# Mutating a nanobody against an addiction module toxin

The target was an addiction module toxin from the Patescibacteria group, possibly just one domain of it.

Target sequence: MYSIIRTKAFERSYKRLKQSGMKEQVIDSLKNVIDTLASGKTLASNHRDHKLTGYFSEYRECHVRPNLLLVYQIDHGNLILILVDIGSHPYLFG

Starting nanobody (numbered sequentially along the chain): QVQLVESGGGLVRTGGSLRLSCAASGSTSHIAGVKWYRQAPGLQREWIATIRTFGRPRYASSVEGRFTGSRENEETVYLYLNNLEPEDTAVYYCEVRVLRGMATYWGQGTQVTVSS

Every structure here was computed, and each effect came from comparing predicted interfaces rather than from measurement.

## Step 1: I31R, G33P and R52S

Together, I31R, G33P and R52S were predicted to diminish binding. In the nanobody's CDR2, Arg52 had formed a salt bridge with the target's Glu58, which a short, neutral serine could not replace. In CDR1, Arg31 and Pro33 only grazed the toxin, while neighbouring Ala32 lost its packing against target Tyr55 and Phe56. The starting design remained the reference.

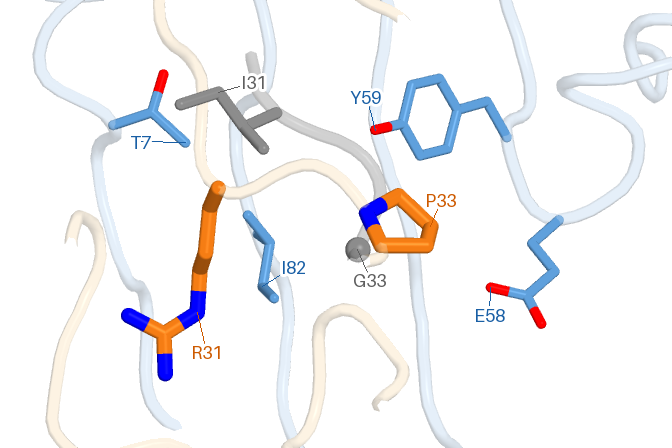
I31R and G33P near target Thr7, Glu58, Tyr59 and Ile82, with the old binder laid onto the new pose, old side chains gray, new ones orange and target residues blue. Each close-up shows one of several predicted models, with close polar atoms joined by dashes; the discussion ignores those that don't recur across predictions.

## Step 2: G33Y, R52Q and G101S

With G33Y, R52Q and G101S, computed binding went down. The nanobody's new Tyr33 packed against target Tyr55, but its Ala32 and Lys35 lost that ring, suggesting that one contact had displaced others. Gln52 gave up the salt bridge to target Glu58, and Ser101 in CDR3 found no steady partner.

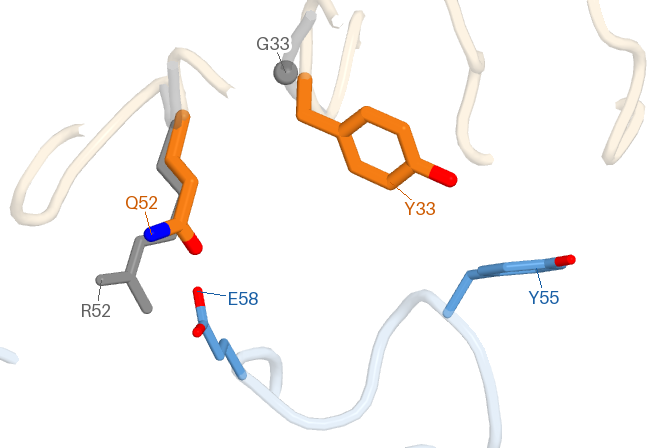
G33Y and R52Q beside target Tyr55 and Glu58.

## Step 3: T28Y and L99I

The pair T28Y and L99I was predicted to boost binding and became the reference. In CDR1, Tyr28 traded a backbone hydrogen bond to target Arg12 for packing against it, a common arrangement for aromatic rings and arginine. In CDR3, Ile99 kept target Phe56 but exchanged Val71 and Phe93 for Tyr59 and Val84. Either mutation could have supplied the gain.

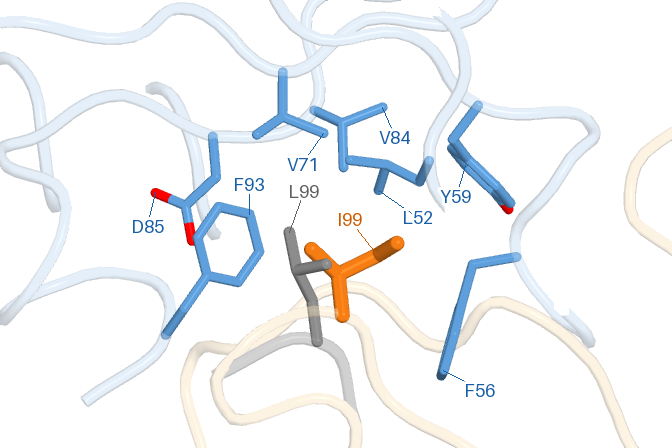
L99I among target Phe56, Tyr59, Val71, Val84 and Phe93.

## Step 4: T53L, R97V and V98M

Computed binding fell with T53L, R97V and V98M. The nanobody's Thr53 had hydrogen-bonded to target Tyr59, whereas leucine, lacking a hydroxyl, made no lasting contact. In CDR3, Val97 packed against target Tyr55 and Phe56 as arginine had, Met98 stayed peripheral, and Ile99 slipped off target Val84. The mutations were dropped.

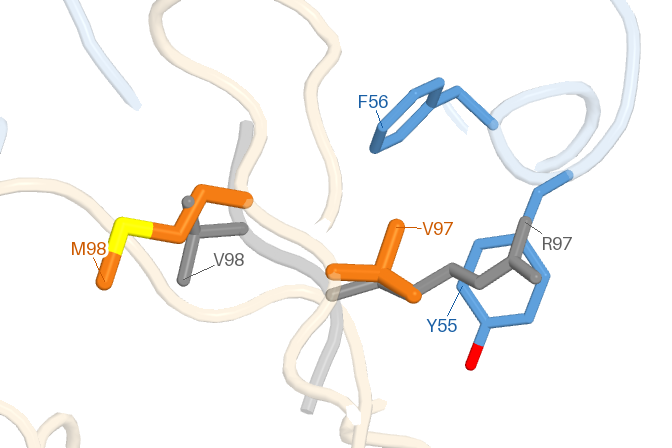
R97V and V98M near target Tyr55 and Phe56.

## Step 5: Y28D, T53S and R97I

Combining Y28D, T53S and R97I sent computed binding up, and all three were carried forward. The nanobody's Asp28 replaced ring packing with salt bridges to target Arg12 and Arg16, and restored the backbone hydrogen bond to Arg12. Ile97 offered a fully nonpolar surface to target Tyr55 and Phe56. These matches plausibly outweighed two losses: the hydrogen bond from nanobody position 53 to target Tyr59, and the bridge from Arg52 to target Glu58. Arg52 now leaned on target Tyr55.

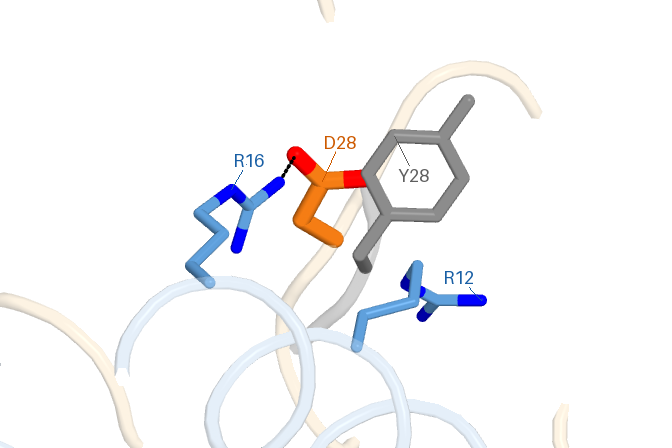
Y28D beside target Arg12 and Arg16.

## Step 6: S27D, G33V and V98A

S27D, G33V and V98A were predicted to diminish binding. A second acid in CDR1 found no partner: Asp27 made no steady contact, and Asp28 lost its hydrogen bond and salt bridge to target Arg12. The nanobody's Val33 and Ala98 merely brushed the target, like the residues they replaced. The step 5 design stayed the reference.

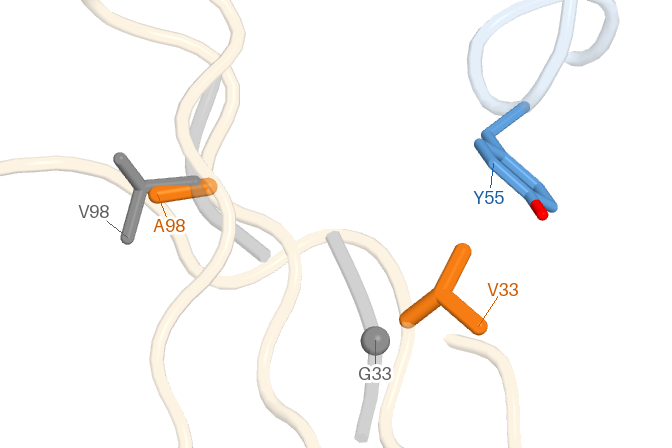
G33V and V98A with target Tyr55.

## Step 7: A32T, K35R and I51M

After A32T, K35R and I51M, computed binding dropped sharply. The nanobody's Thr32 still packed against target Phe56 and Tyr59, and Arg35 against target Tyr55, while Met51 lost a marginal contact. Phe54 in CDR2 came away from target Tyr59, but such modest changes did not explain so large a fall.

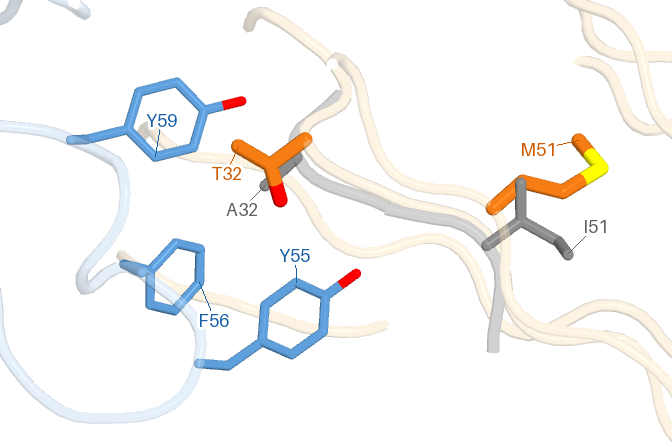
A32T and I51M near target Tyr55, Phe56 and Tyr59.

## Step 8: G33A and R52Y

G33A with R52Y was predicted to diminish binding. The nanobody's Arg52 had packed against target Tyr55, and Gly33 had skimmed it, but neither replacement held any steady contact. Its Phe54 also left target Tyr59. Offering an aromatic ring near an aromatic patch was evidently not enough to produce packing.

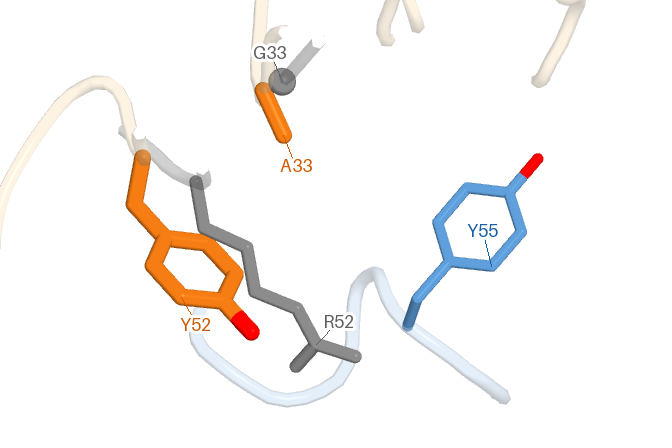
R52Y and G33A near target Tyr55.

## Step 9: F54D

On its own, F54D lowered computed binding. The nanobody's Phe54 had spread across target Glu58, Tyr59, Gln73 and Ile82. Aspartate gave up that packing and put a negative charge close to Glu58, both likely costs. A restored salt bridge from nanobody Arg52 to that glutamate did not compensate.

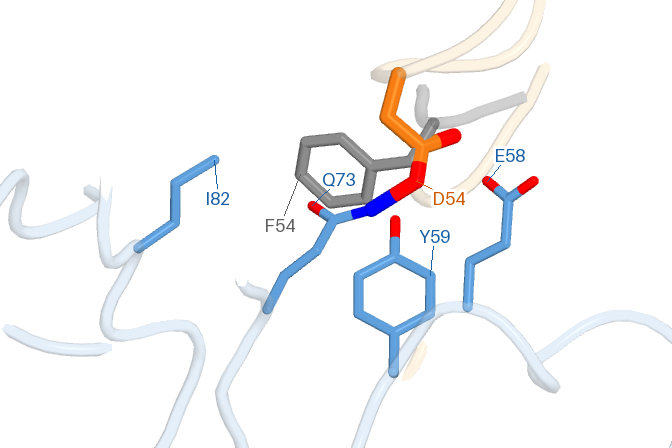
F54D among target Glu58, Tyr59, Gln73 and Ile82.

## Step 10: H30R, G33L and I97L

H30R, G33L and I97L were predicted to diminish binding greatly. The variant could not be placed reliably on the toxin, so its contacts were unknown. In the reference, nanobody His30 had hydrogen-bonded to target Tyr59 and packed against both it and Val84, while Ile97 lay on target Tyr55 and Phe56. Disturbing either site, or adding bulk at Gly33, might have been responsible.

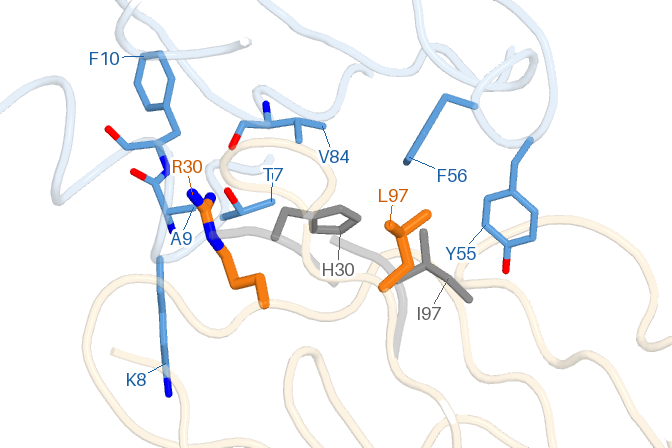
H30R and I97L, laid onto the earlier design's pose, near target Thr7, Tyr55, Phe56 and Val84.

## Step 11: S27Q, A32W and R52V

With S27Q, A32W and R52V, computed binding went down steeply. Again the model found no dependable arrangement. The nanobody's Ser27 had been peripheral, and Arg52 had rested on target Tyr55. Its Ala32 had sat against target Phe56 and Tyr59, where tryptophan may have been too large, though this step could not isolate that.

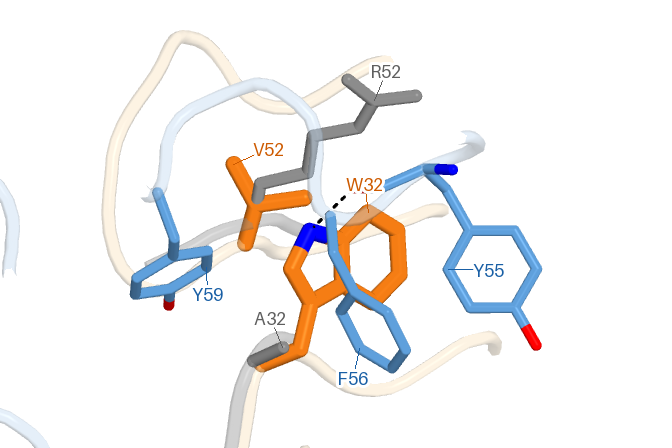
A32W and R52V near target Tyr55, Phe56 and Tyr59.

## Step 12: A32I

The single mutation A32I was predicted to diminish binding severely. Isoleucine kept alanine's packing against target Phe56 and Tyr59 and even added Tyr55, while nanobody Phe54 lost target Tyr59, as it had alongside Thr32. Extra contacts did not make a better interface. The likely reading was that this CDR1 site had room for little more than a methyl group.

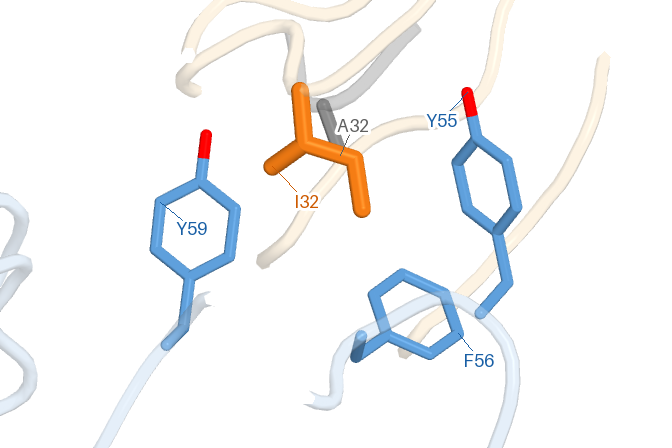
A32I against target Tyr55, Phe56 and Tyr59.

## Step 13: D28L, H30Y and F54P

Computed binding declined with D28L, H30Y and F54P. Uncharged Leu28 in the nanobody forfeited the salt bridges to target Arg12 and Arg16. Tyr30 added packing against target Thr7 but lacked histidine's hydrogen bond to Tyr59, and Pro54 no longer reached target Tyr59 or Ile82. Each mutation removed something plausibly useful, and none was kept.

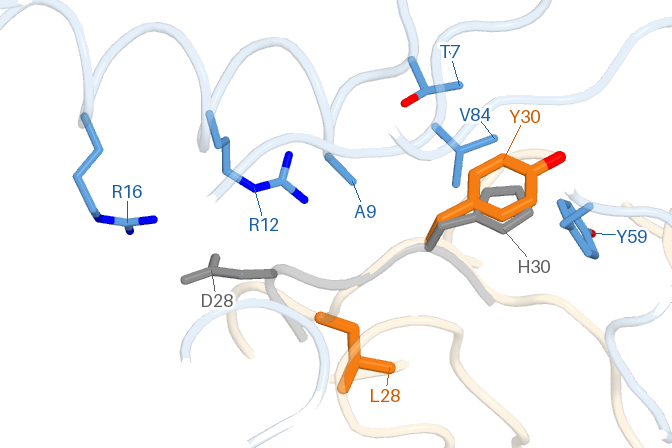
H30Y and D28L near target Thr7, Arg12, Arg16, Tyr59 and Val84.

## Step 14: D28S, I97L and M102G

D28S, I97L and M102G brought a large drop in computed binding. The nanobody's Ser28 retained the backbone hydrogen bond to target Arg12 but neither salt bridge. Leu97 touched the same rings as isoleucine, whereas Gly102 removed the methionine that had covered target Phe56 and Phe93. Lost charge pairing and lost hydrophobic cover probably both mattered.

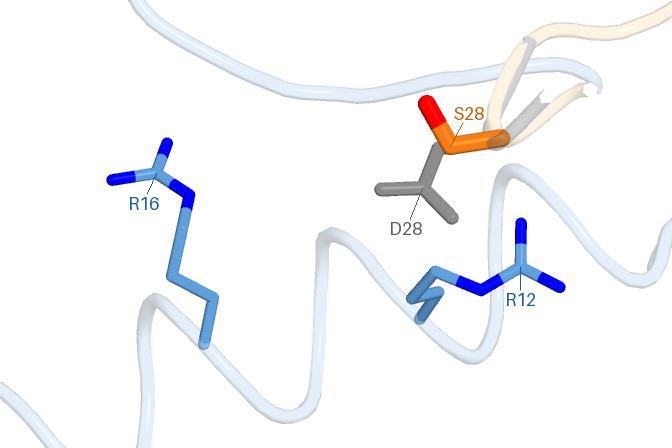
D28S beside target Arg12 and Arg16.

## Step 15: S27E, G33N and R100K

The combination of S27E, G33N and R100K was predicted to diminish binding substantially. The nanobody's Glu27 gained a salt bridge to target Arg12, but Asp28 lost its bridge to target Arg16 and its backbone hydrogen bond to Arg12. Asn33 hydrogen-bonded to the backbone of target Tyr55. In CDR3, Lys100 preserved arginine's polar contacts with target Ser13, Asp85 and Tyr91 but stopped packing against Leu92. These trades only partly explained the size of the loss.

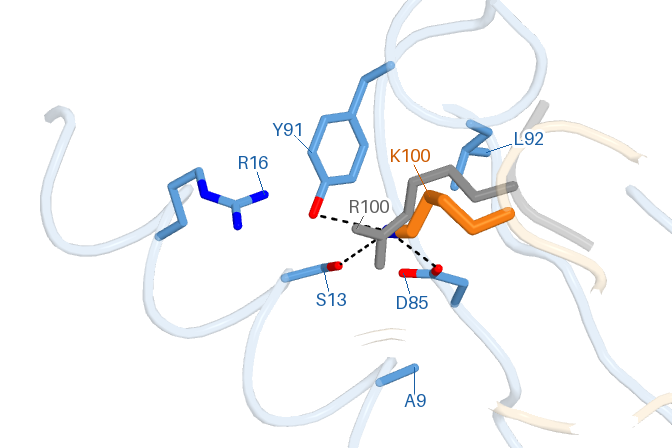
R100K among target Ser13, Arg16, Asp85, Tyr91 and Leu92.

## Step 16: I99L, G101R and A103R

I99L, G101R and A103R, all in CDR3, were predicted to boost binding and replaced the step 5 design as the reference. Arg101 kept glycine's backbone hydrogen bond with target Leu92 and added packing against target Phe93 and Gly94, a plausible source of the gain. The restored Leu99 held target Phe56 and swapped Tyr59 for Val71. Arg103 had no steady target contact, like the alanine before it.

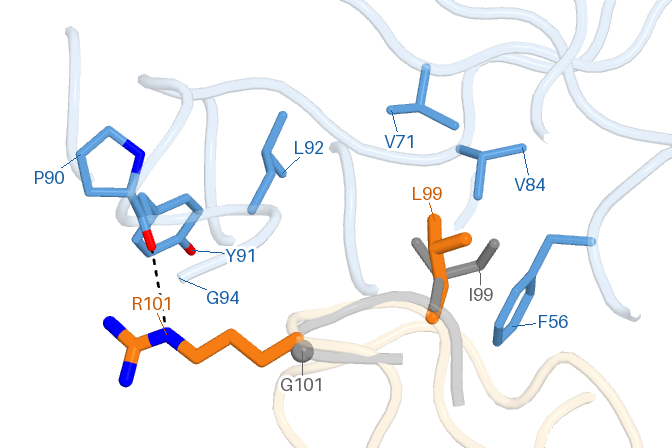
I99L and G101R near target Phe56, Val71, Leu92 and Gly94.

## Step 17: S29G

With S29G alone, computed binding went up, and the mutation was kept. Both serine and glycine only grazed target Ala9 and Arg12, so direct contacts did not explain the gain. Glycine's freer backbone may have let CDR1 settle more comfortably. Elsewhere, nanobody Leu99 picked up packing against target Tyr59.

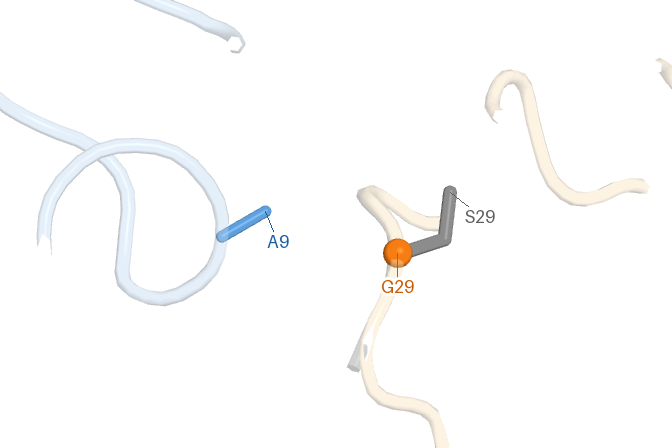
S29G beside target Ala9.

## Step 18: A32L and R52W

A32L and R52W were predicted to diminish binding markedly. The nanobody's Leu32 still touched target Phe56 and Tyr59, and Trp52 took over arginine's packing against target Tyr55. However, CDR3 lost ground, with Ile97 leaving target Phe56 and Leu99 leaving target Tyr59. This fitted crowding at position 32, although the tryptophan could have contributed.

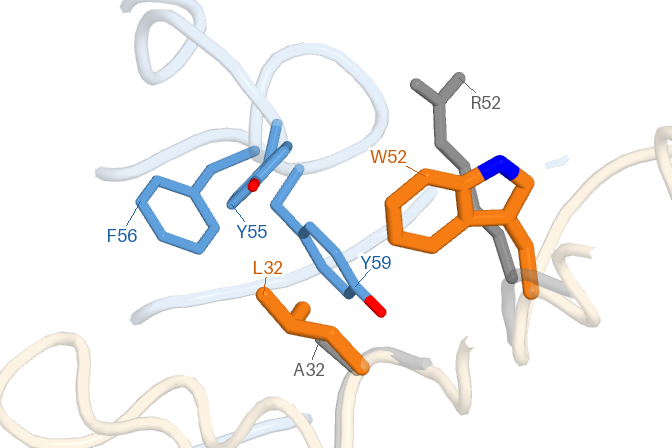
A32L and R52W against target Tyr55, Phe56 and Tyr59.

## Step 19: R100V and R101Y

Computed binding plunged with R100V and R101Y. Valine in the nanobody could reproduce neither Arg100's salt bridge to target Asp85 nor its hydrogen bonds to Ser13 and Tyr91, and it hardly met Tyr91 or Leu92. Tyr101 kept the backbone hydrogen bond with target Leu92 but lost the packing against Phe93. Removing Arg100's network was the likelier main cost, and the reference stood.

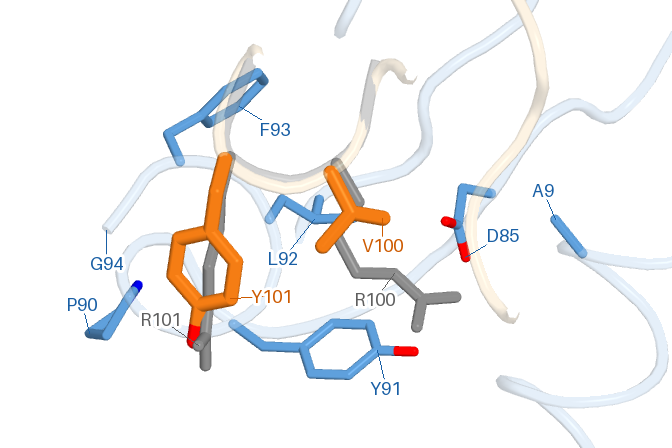
R100V and R101Y near target Asp85, Tyr91, Leu92 and Phe93.

## The overall best design

The step 17 design finished best, with a confidently modelled interface and computed binding far above the start. It carried T28D, S29G, T53S, R97I, G101R and A103R.

Final sequence: QVQLVESGGGLVRTGGSLRLSCAASGSDGHIAGVKWYRQAPGLQREWIATIRSFGRPRYASSVEGRFTGSRENEETVYLYLNNLEPEDTAVYYCEVIVLRRMRTYWGQGTQVTVSS

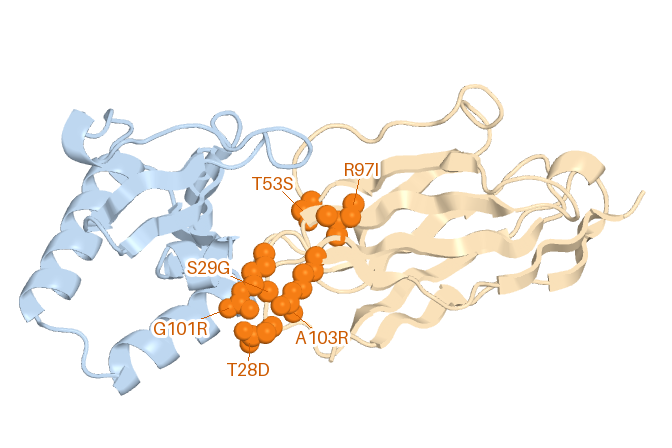
The final complex, with the target pale blue, the nanobody pale orange and side chains that differ from the start as orange spheres.

## What this target wants from a binder

The predictions favor close, mostly nonpolar packing on the target's Tyr55, Phe56, Tyr59 and Phe93. In the nanobody, that meant a small Ala32, with Ile97, leucine or isoleucine at 99, and Met102 from CDR3. Aromatic Phe54 covered target Tyr59, Gln73 and Ile82, His30 hydrogen-bonded to target Tyr59, and Lys35 and Arg52 leaned on target Tyr55.

Around that core, they favor matched charges: nanobody Asp28 for target Arg12 and Arg16, Arg100 for target Asp85 and its hydrogen-bonding neighbours, and framework Glu75, never varied, for target Lys8. Glycine suited nanobody position 29, and Arg101 added packing against target Phe93.

They argue against enlarging nanobody Ala32 or placing an acid at position 54, near target Glu58, and single mutations supported both warnings. Every variant that replaced the nanobody's Gly33, Arg52 or Arg100, or added an acid at 27, also fared worse, though always alongside other mutations. Above all, the predictions favor side chains that fit without pushing their neighbours off the target.